User: The target is a PTS EIIA type-2 domain-containing protein from Leptotrichiaceae, possibly just one domain: MFQKEDIYLDVDAKNYIELFEKMAKVFKEKRYVKETYLKSVLEREKKYPTGFEFDGYNIGLPHTDAEHISVQKIILIRLKNEIEYREVVTNKKIPIKIFIMLLIKNGEDQTTILGKLIEIIGEKEFYRKVSEAKKVEDLKELYE

The starting binder is a nanobody: EVQLVESGGGLVQAGGSLRLSCVASGIFYGLFMMAWYRQPPGNERDWVATIVGRRAKYADSVKGRFTVSRDNAKNTLYLQMNSLEPEDTATYYCWDIFNGIWGQGTLVTVSS

This is the structural model for those sequences.
Amino acid sequence: MFQKEDIYLDVDAKNYIELFEKMAKVFKEKRYVKETYLKSVLEREKKYPTGFEFDGYNIGLPHTDAEHISVQKIILIRLKNEIEYREVVTNKKIPIKIFIMLLIKNGEDQTTILGKLIEIIGEKEFYRKVSEAKKVEDLKELYE
Amino acid sequence: EVQLVESGGGLVQAGGSLRLSCVASGIFYGLFMMAWYRQPPGNERDWVATIVGRRAKYADSVKGRFTVSRDNAKNTLYLQMNSLEPEDTATYYCWDIFNGIWGQGTLVTVSS
Repeated sequence: MFQKEDIYLDVDAKNYIELFEKMAKVFKEKRYVKETYLKSVLEREKKYPTGFEFDGYNIGLPHTDAEHISVQKIILIRLKNEIEYREVVTNKKIPIKIFIMLLIKNGEDQTTILGKLIEIIGEKEFYRKVSEAKKVEDLKELYE
Repeated sequence: EVQLVESGGGLVQAGGSLRLSCVASGIFYGLFMMAWYRQPPGNERDWVATIVGRRAKYADSVKGRFTVSRDNAKNTLYLQMNSLEPEDTATYYCWDIFNGIWGQGTLVTVSS
């Protein structure tokens, strides 16, 4: 599901705009995204928030249209500190520290990947392991 | 192309039940991140229910009366609506959260 190089721990961002700017720069340097990605994902998040409440924890799932994506990637990000985010359907303010930025292209294997991802992140054990990790290698079961 | 088509709306007396369907065609993500909304006459769309993976959530106004479910083999999202009230009168839309795609809507009218 995940690649080791696509796991980022202790990312410093004050708000989701700063987070998206930082990560869009990384994705652009790695050629994962097109020049249009940053503007698109910011506009998408503003219009349709991606904060998801699970049982006792929250995860952000920022994404945008496939036309802005060059390489399909699932990016796991833990921030240093929680930031204010918006819940997907109620638009209420929720704190989020763990984000999965979805760089998804259209295709048949997307159905399998997204379905498996949703099952994984719905488990409290996933959130606990990511929250407690000291270094990326503590999460080797996610990328091996 | 991904399309969502709702059906099952109609006229029903208060206290009655309806089951709405949302059939998805051209699905490439499955129905893992879906929601139901409704738009009462002359008002904005209000959130009704969400299903993400196996977890369903409901607006307070419909809890205990409405149930969302999914049949991935048929690419169909359902909304079971029981104990309907006149305030439930609205056009009901399904929404693919991941793709940002709305269905065309199906009208539910609850008469007193």

How does it sit?

Expert: All structures and outcomes here are computed predictions, not measurements. Numbering is sequential along each chain, not an antibody scheme.

In CDR3, Phe98 nestles among target His63, Leu102, Ile104 and Leu114, while Trp95 meets target Tyr48 and Ile97 meets target Phe52. CDR1 lies along the target helix from Thr111 to Ile118. CDR2 supplies nonpolar contacts and salt bridges, and framework Trp47 covers target Val89 and Thr90. Each trial is compared with the parent sequence, the best design so far.

User: What does F98N do?

Expert: It is predicted to bind far worse. Binder Phe98 fills a largely nonpolar site and makes backbone hydrogen bonds to target Arg44 and His63. With the small, polar asparagine, the nanobody cannot be placed reliably, so lost packing is only a likely cause.

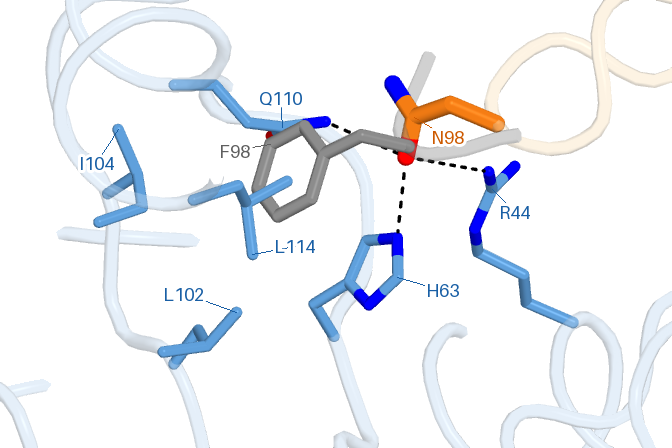
F98N near target His63, Leu102 and Leu114, with the old side chain gray, the new one orange and target residues blue. Only one of the repeated predictions is pictured each time, with dashes for its possible hydrogen bonds; a bond that most other predictions lack is treated as absent in the text.

User: And R54H, in CDR2?

Expert: It scores about level with the parent sequence. Binder Arg54 forms a salt bridge with target Glu119, whereas histidine finds no lasting partner. Binder Tyr29 also loses its backbone hydrogen bond to target Thr111. Neither interaction seems essential.

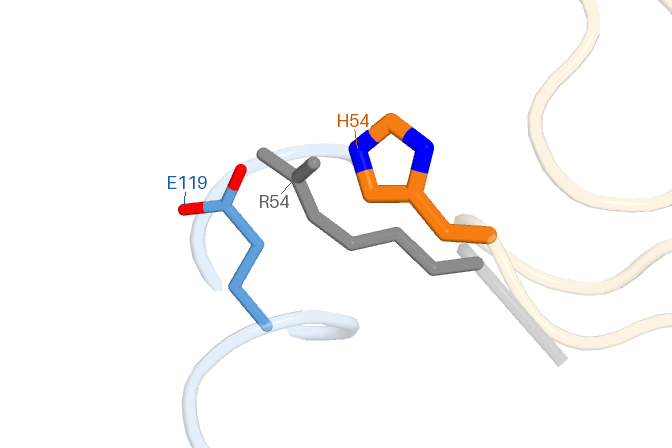
R54H beside target Glu119.

User: What about A35Y, in CDR1?

Expert: Computed binding goes down sharply. Binder Ala35 only grazes target Val89, while tyrosine presses against Val88 and Val89. Binder Phe32 also gains contact with target Thr111, and binder Ile97 with target Val88. These gains do not explain the drop, though the ring may be too bulky here.

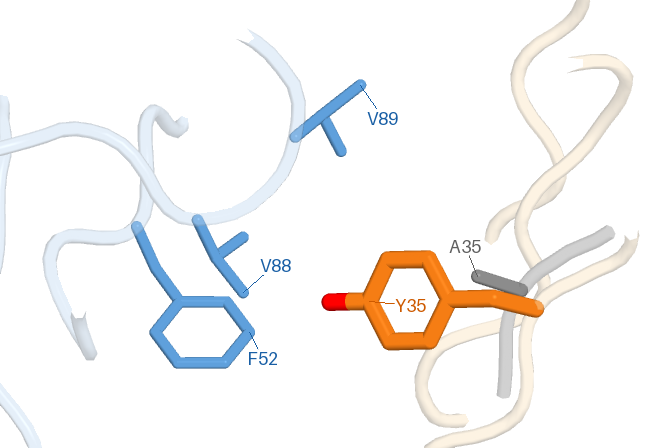
A35Y with target Phe52, Val88 and Val89.

User: How does G100T fare, in CDR3?

Expert: It is predicted to bind better and joins the parent sequence. Binder Gly100 hardly reaches target Arg44, whereas threonine rests against target Tyr48. Adding a small side chain probably lets the loop cover more of that aromatic ring.

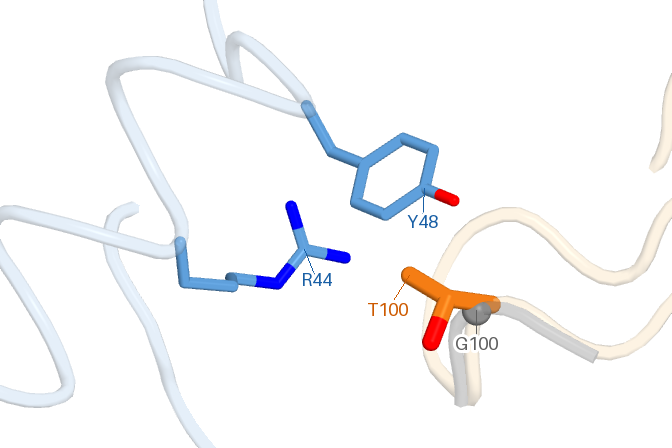
G100T with target Arg44 and Tyr48.

User: What happens with F28L, in CDR1?

Expert: Computed binding is essentially unchanged. Both phenylalanine and leucine merely brush target Thr111, so the ring appears to contribute little.

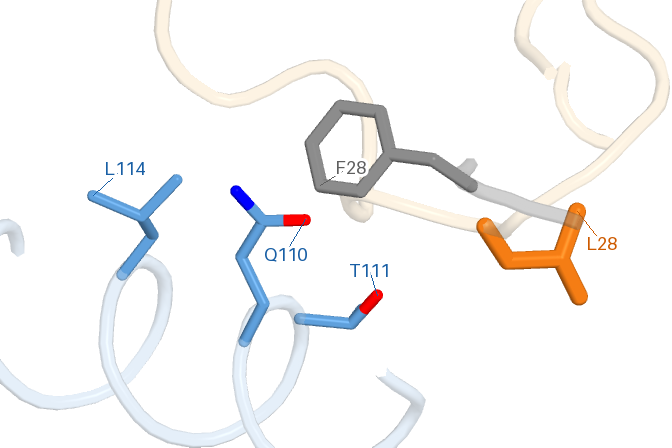
F28L near target Gln110, Thr111 and Leu114.

User: And F28W?

Expert: It scores about the same as the parent sequence. Where binder Phe28 skims target Thr111, the larger tryptophan leans on target Gln110, without evident benefit.

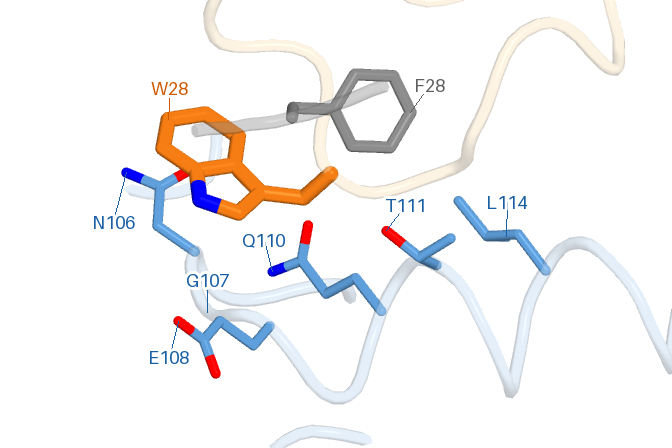
F28W near target Gly107, Gln110 and Thr111.

User: What does V52M do in CDR2?

Expert: Predicted binding holds steady. Methionine keeps valine's contacts with target Phe52 and Ile118 and adds target Phe54. Binder Tyr37 gains a hydrogen bond to the backbone of target Val89, and binder Arg55 settles against target Gly122, bonding to its backbone. However, the salt bridge from binder Lys57 to target Glu53 disappears, so gains and losses may cancel. Valine stays.

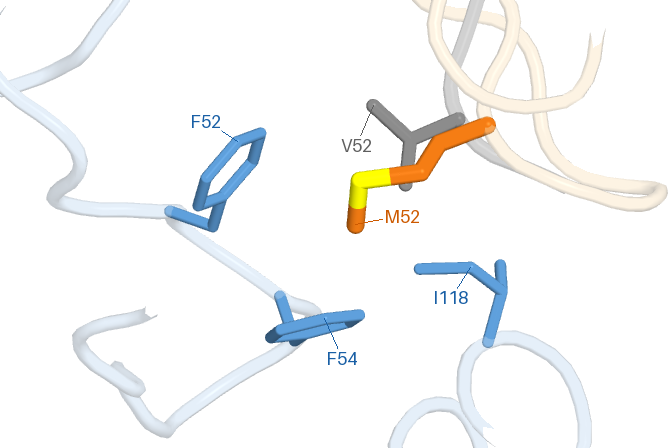
V52M with target Phe52, Phe54 and Ile118.

User: How about F28I?

Expert: It is predicted to bind about equally well. A glancing contact with target Thr111 becomes a hydrogen bond from the binder's backbone, an interaction that needs no particular side chain.

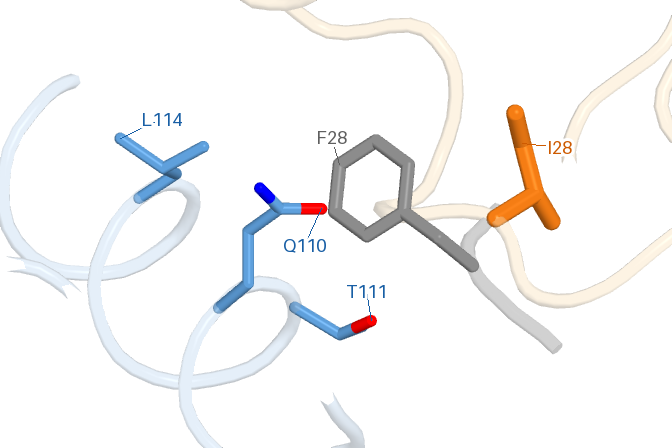
F28I beside target Gln110, Thr111 and Leu114.

User: What comes of F98Y?

Expert: It scores above the parent sequence and is carried forward with G100T. Tyrosine retains the backbone hydrogen bonds to target Arg44 and His63 and still lies against His63 and Leu114, but loses contact with target Leu102 and Ile104. The contacts do not account for the gain. The site may suit an aromatic ring with a polar tip.

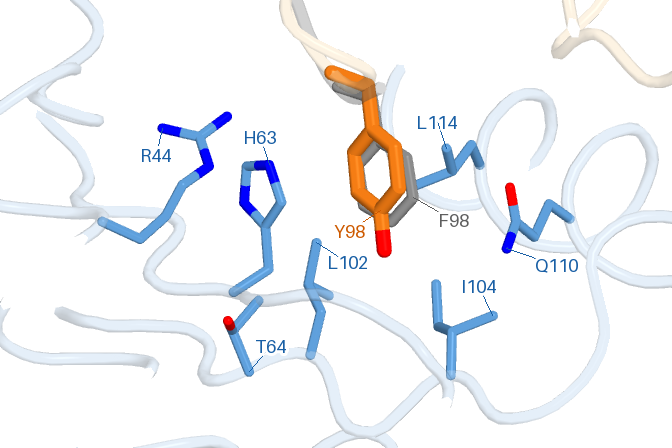
F98Y among target Arg44, His63, Leu102 and Leu114.

User: And Y98R?

Expert: Computed binding goes down steeply, so tyrosine stays. Arginine keeps the backbone hydrogen bond to target Arg44 and still touches target His63, but loses the hydrogen bond to His63 and the packing against target Leu114. A flexible, charged chain is probably a poor substitute for a ring in this largely nonpolar site.

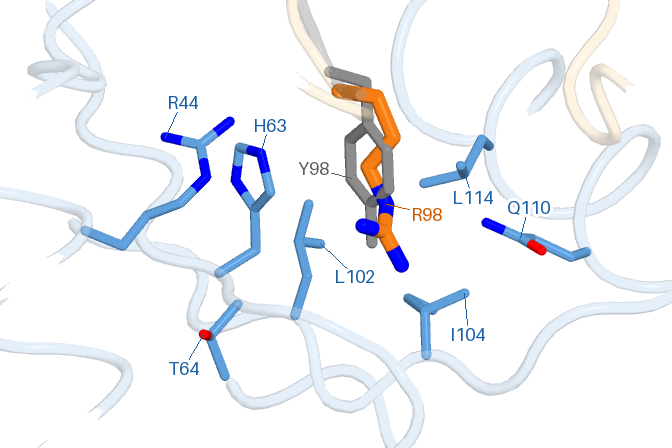
Y98R among target Arg44, His63 and Leu114.

User: What does F28L do now that the binder has Tyr98?

Expert: It again scores level with the parent sequence. The binder's backbone hydrogen-bonds to target Thr111 with either side chain.

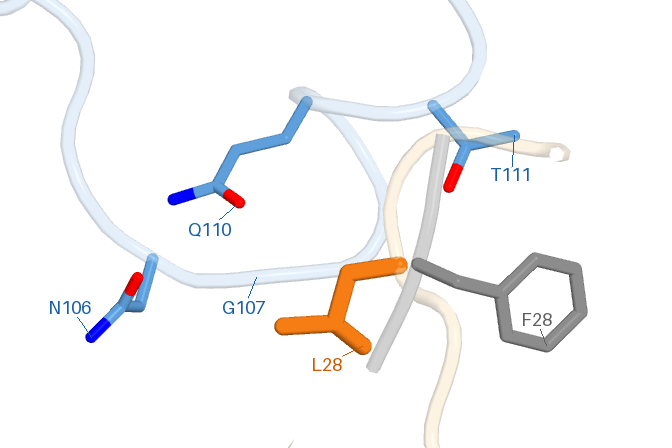
F28L with target Gly107, Gln110 and Thr111.

User: What about I97W, in CDR3?

Expert: It is predicted to bind worse. Tryptophan preserves isoleucine's backbone hydrogen bond to target Arg44 and its contact with target Phe52, and also reaches target Thr50, Leu61, His63 and Val88. The wider footprint does not explain the decline, but fitting so large a ring may strain the loop.

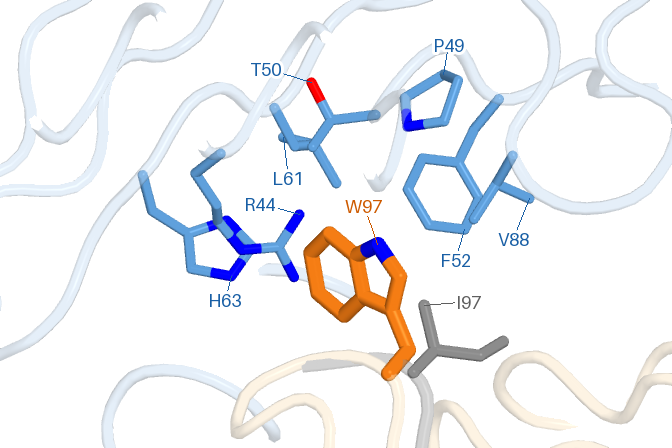
I97W among target Phe52, Leu61, His63 and Val88.

User: And N99D, in the same loop?

Expert: Computed binding hardly moves. Binder Asn99 only just reaches target Gln110, and aspartate has no consistent partner, so there seems little to lose. Elsewhere, binder Arg55 gains a hydrogen bond to the backbone of target Gly122.

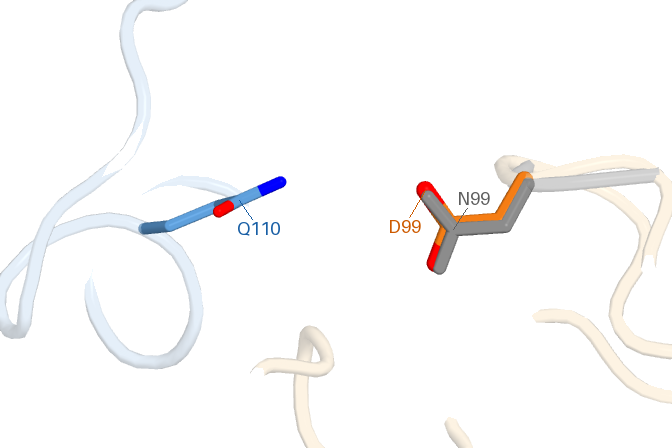
N99D near target Gln110.

User: How does F28Y fare?

Expert: It scores on a par with the parent sequence, which keeps Phe28. The backbone hydrogen bond to target Thr111 persists, and the added hydroxyl finds no target partner. Binder Arg55 moves against target Gly122 and bonds to its backbone, with no clear advantage.

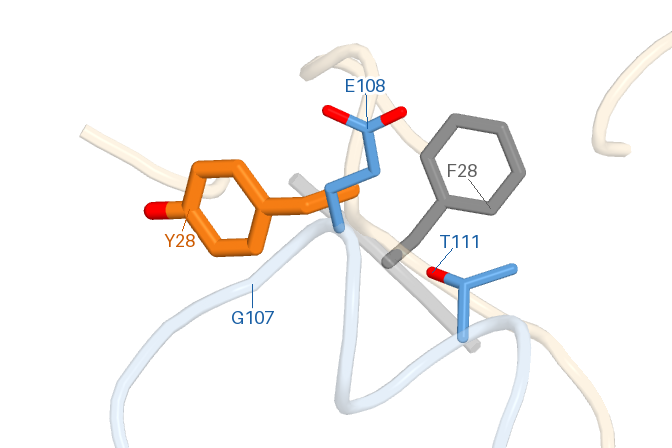
F28Y with target Gly107, Glu108 and Thr111.

User: What happens with T50L, in CDR2?

Expert: Computed binding goes up, and the substitution is kept. Binder Thr50 scarcely meets target Val89, while leucine sits against both Val88 and Val89, plausibly a better match for their nonpolar surface. CDR3 contacts also shift: Tyr98 regains target Leu102 but loses its backbone hydrogen bond to target Arg44, Thr100 meets that arginine, and Ile97 leaves target Phe52.

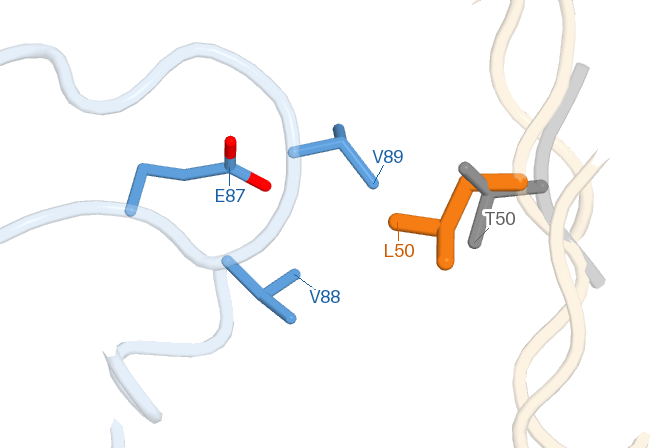
T50L beside target Glu87, Val88 and Val89.

User: Which design is best overall?

Expert: T50L/F98Y/G100T is predicted to bind far better than the starting design, with a confidently modelled interface. Its sequence is: EVQLVESGGGLVQAGGSLRLSCVASGIFYGLFMMAWYRQPPGNERDWVALIVGRRAKYADSVKGRFTVSRDNAKNTLYLQMNSLEPEDTATYYCWDIYNTIWGQGTLVTVSS

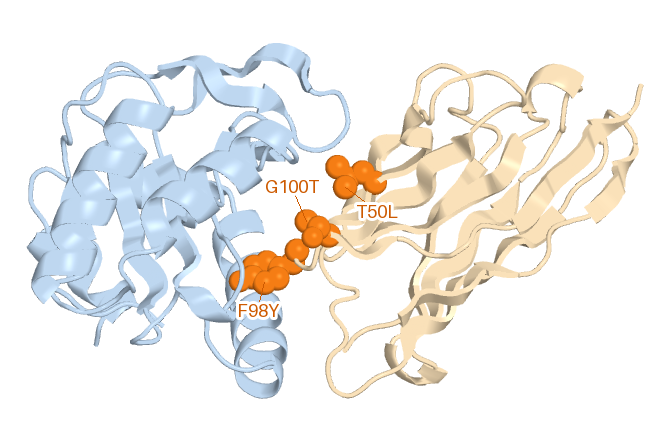
The whole complex, with the target pale blue, the binder pale orange and the T50L/F98Y/G100T side chains as orange spheres.

User: What does this target want from a binder?

Expert: The predictions favor an aromatic ring at binder position 98, preferably tyrosine, against target His63 and Leu114. They also favor threonine at 100 beside target Tyr48, and leucine at 50 over target Val88 and Val89.

Around these, binder Phe32, Met33, Trp47, Val52, Trp95 and Ile97 provide nonpolar packing, and binder Lys57 pairs with target Glu53 and Glu87, although most of these positions are untested. Binder positions 28, 52, 54 and 99 tolerate the substitutions tried without improving.

The predictions argue against asparagine or arginine at binder position 98, tyrosine at 35 and tryptophan at 97. The latter two touch more of the target yet lower computed binding, so extra contact alone is a poor reason to add bulk.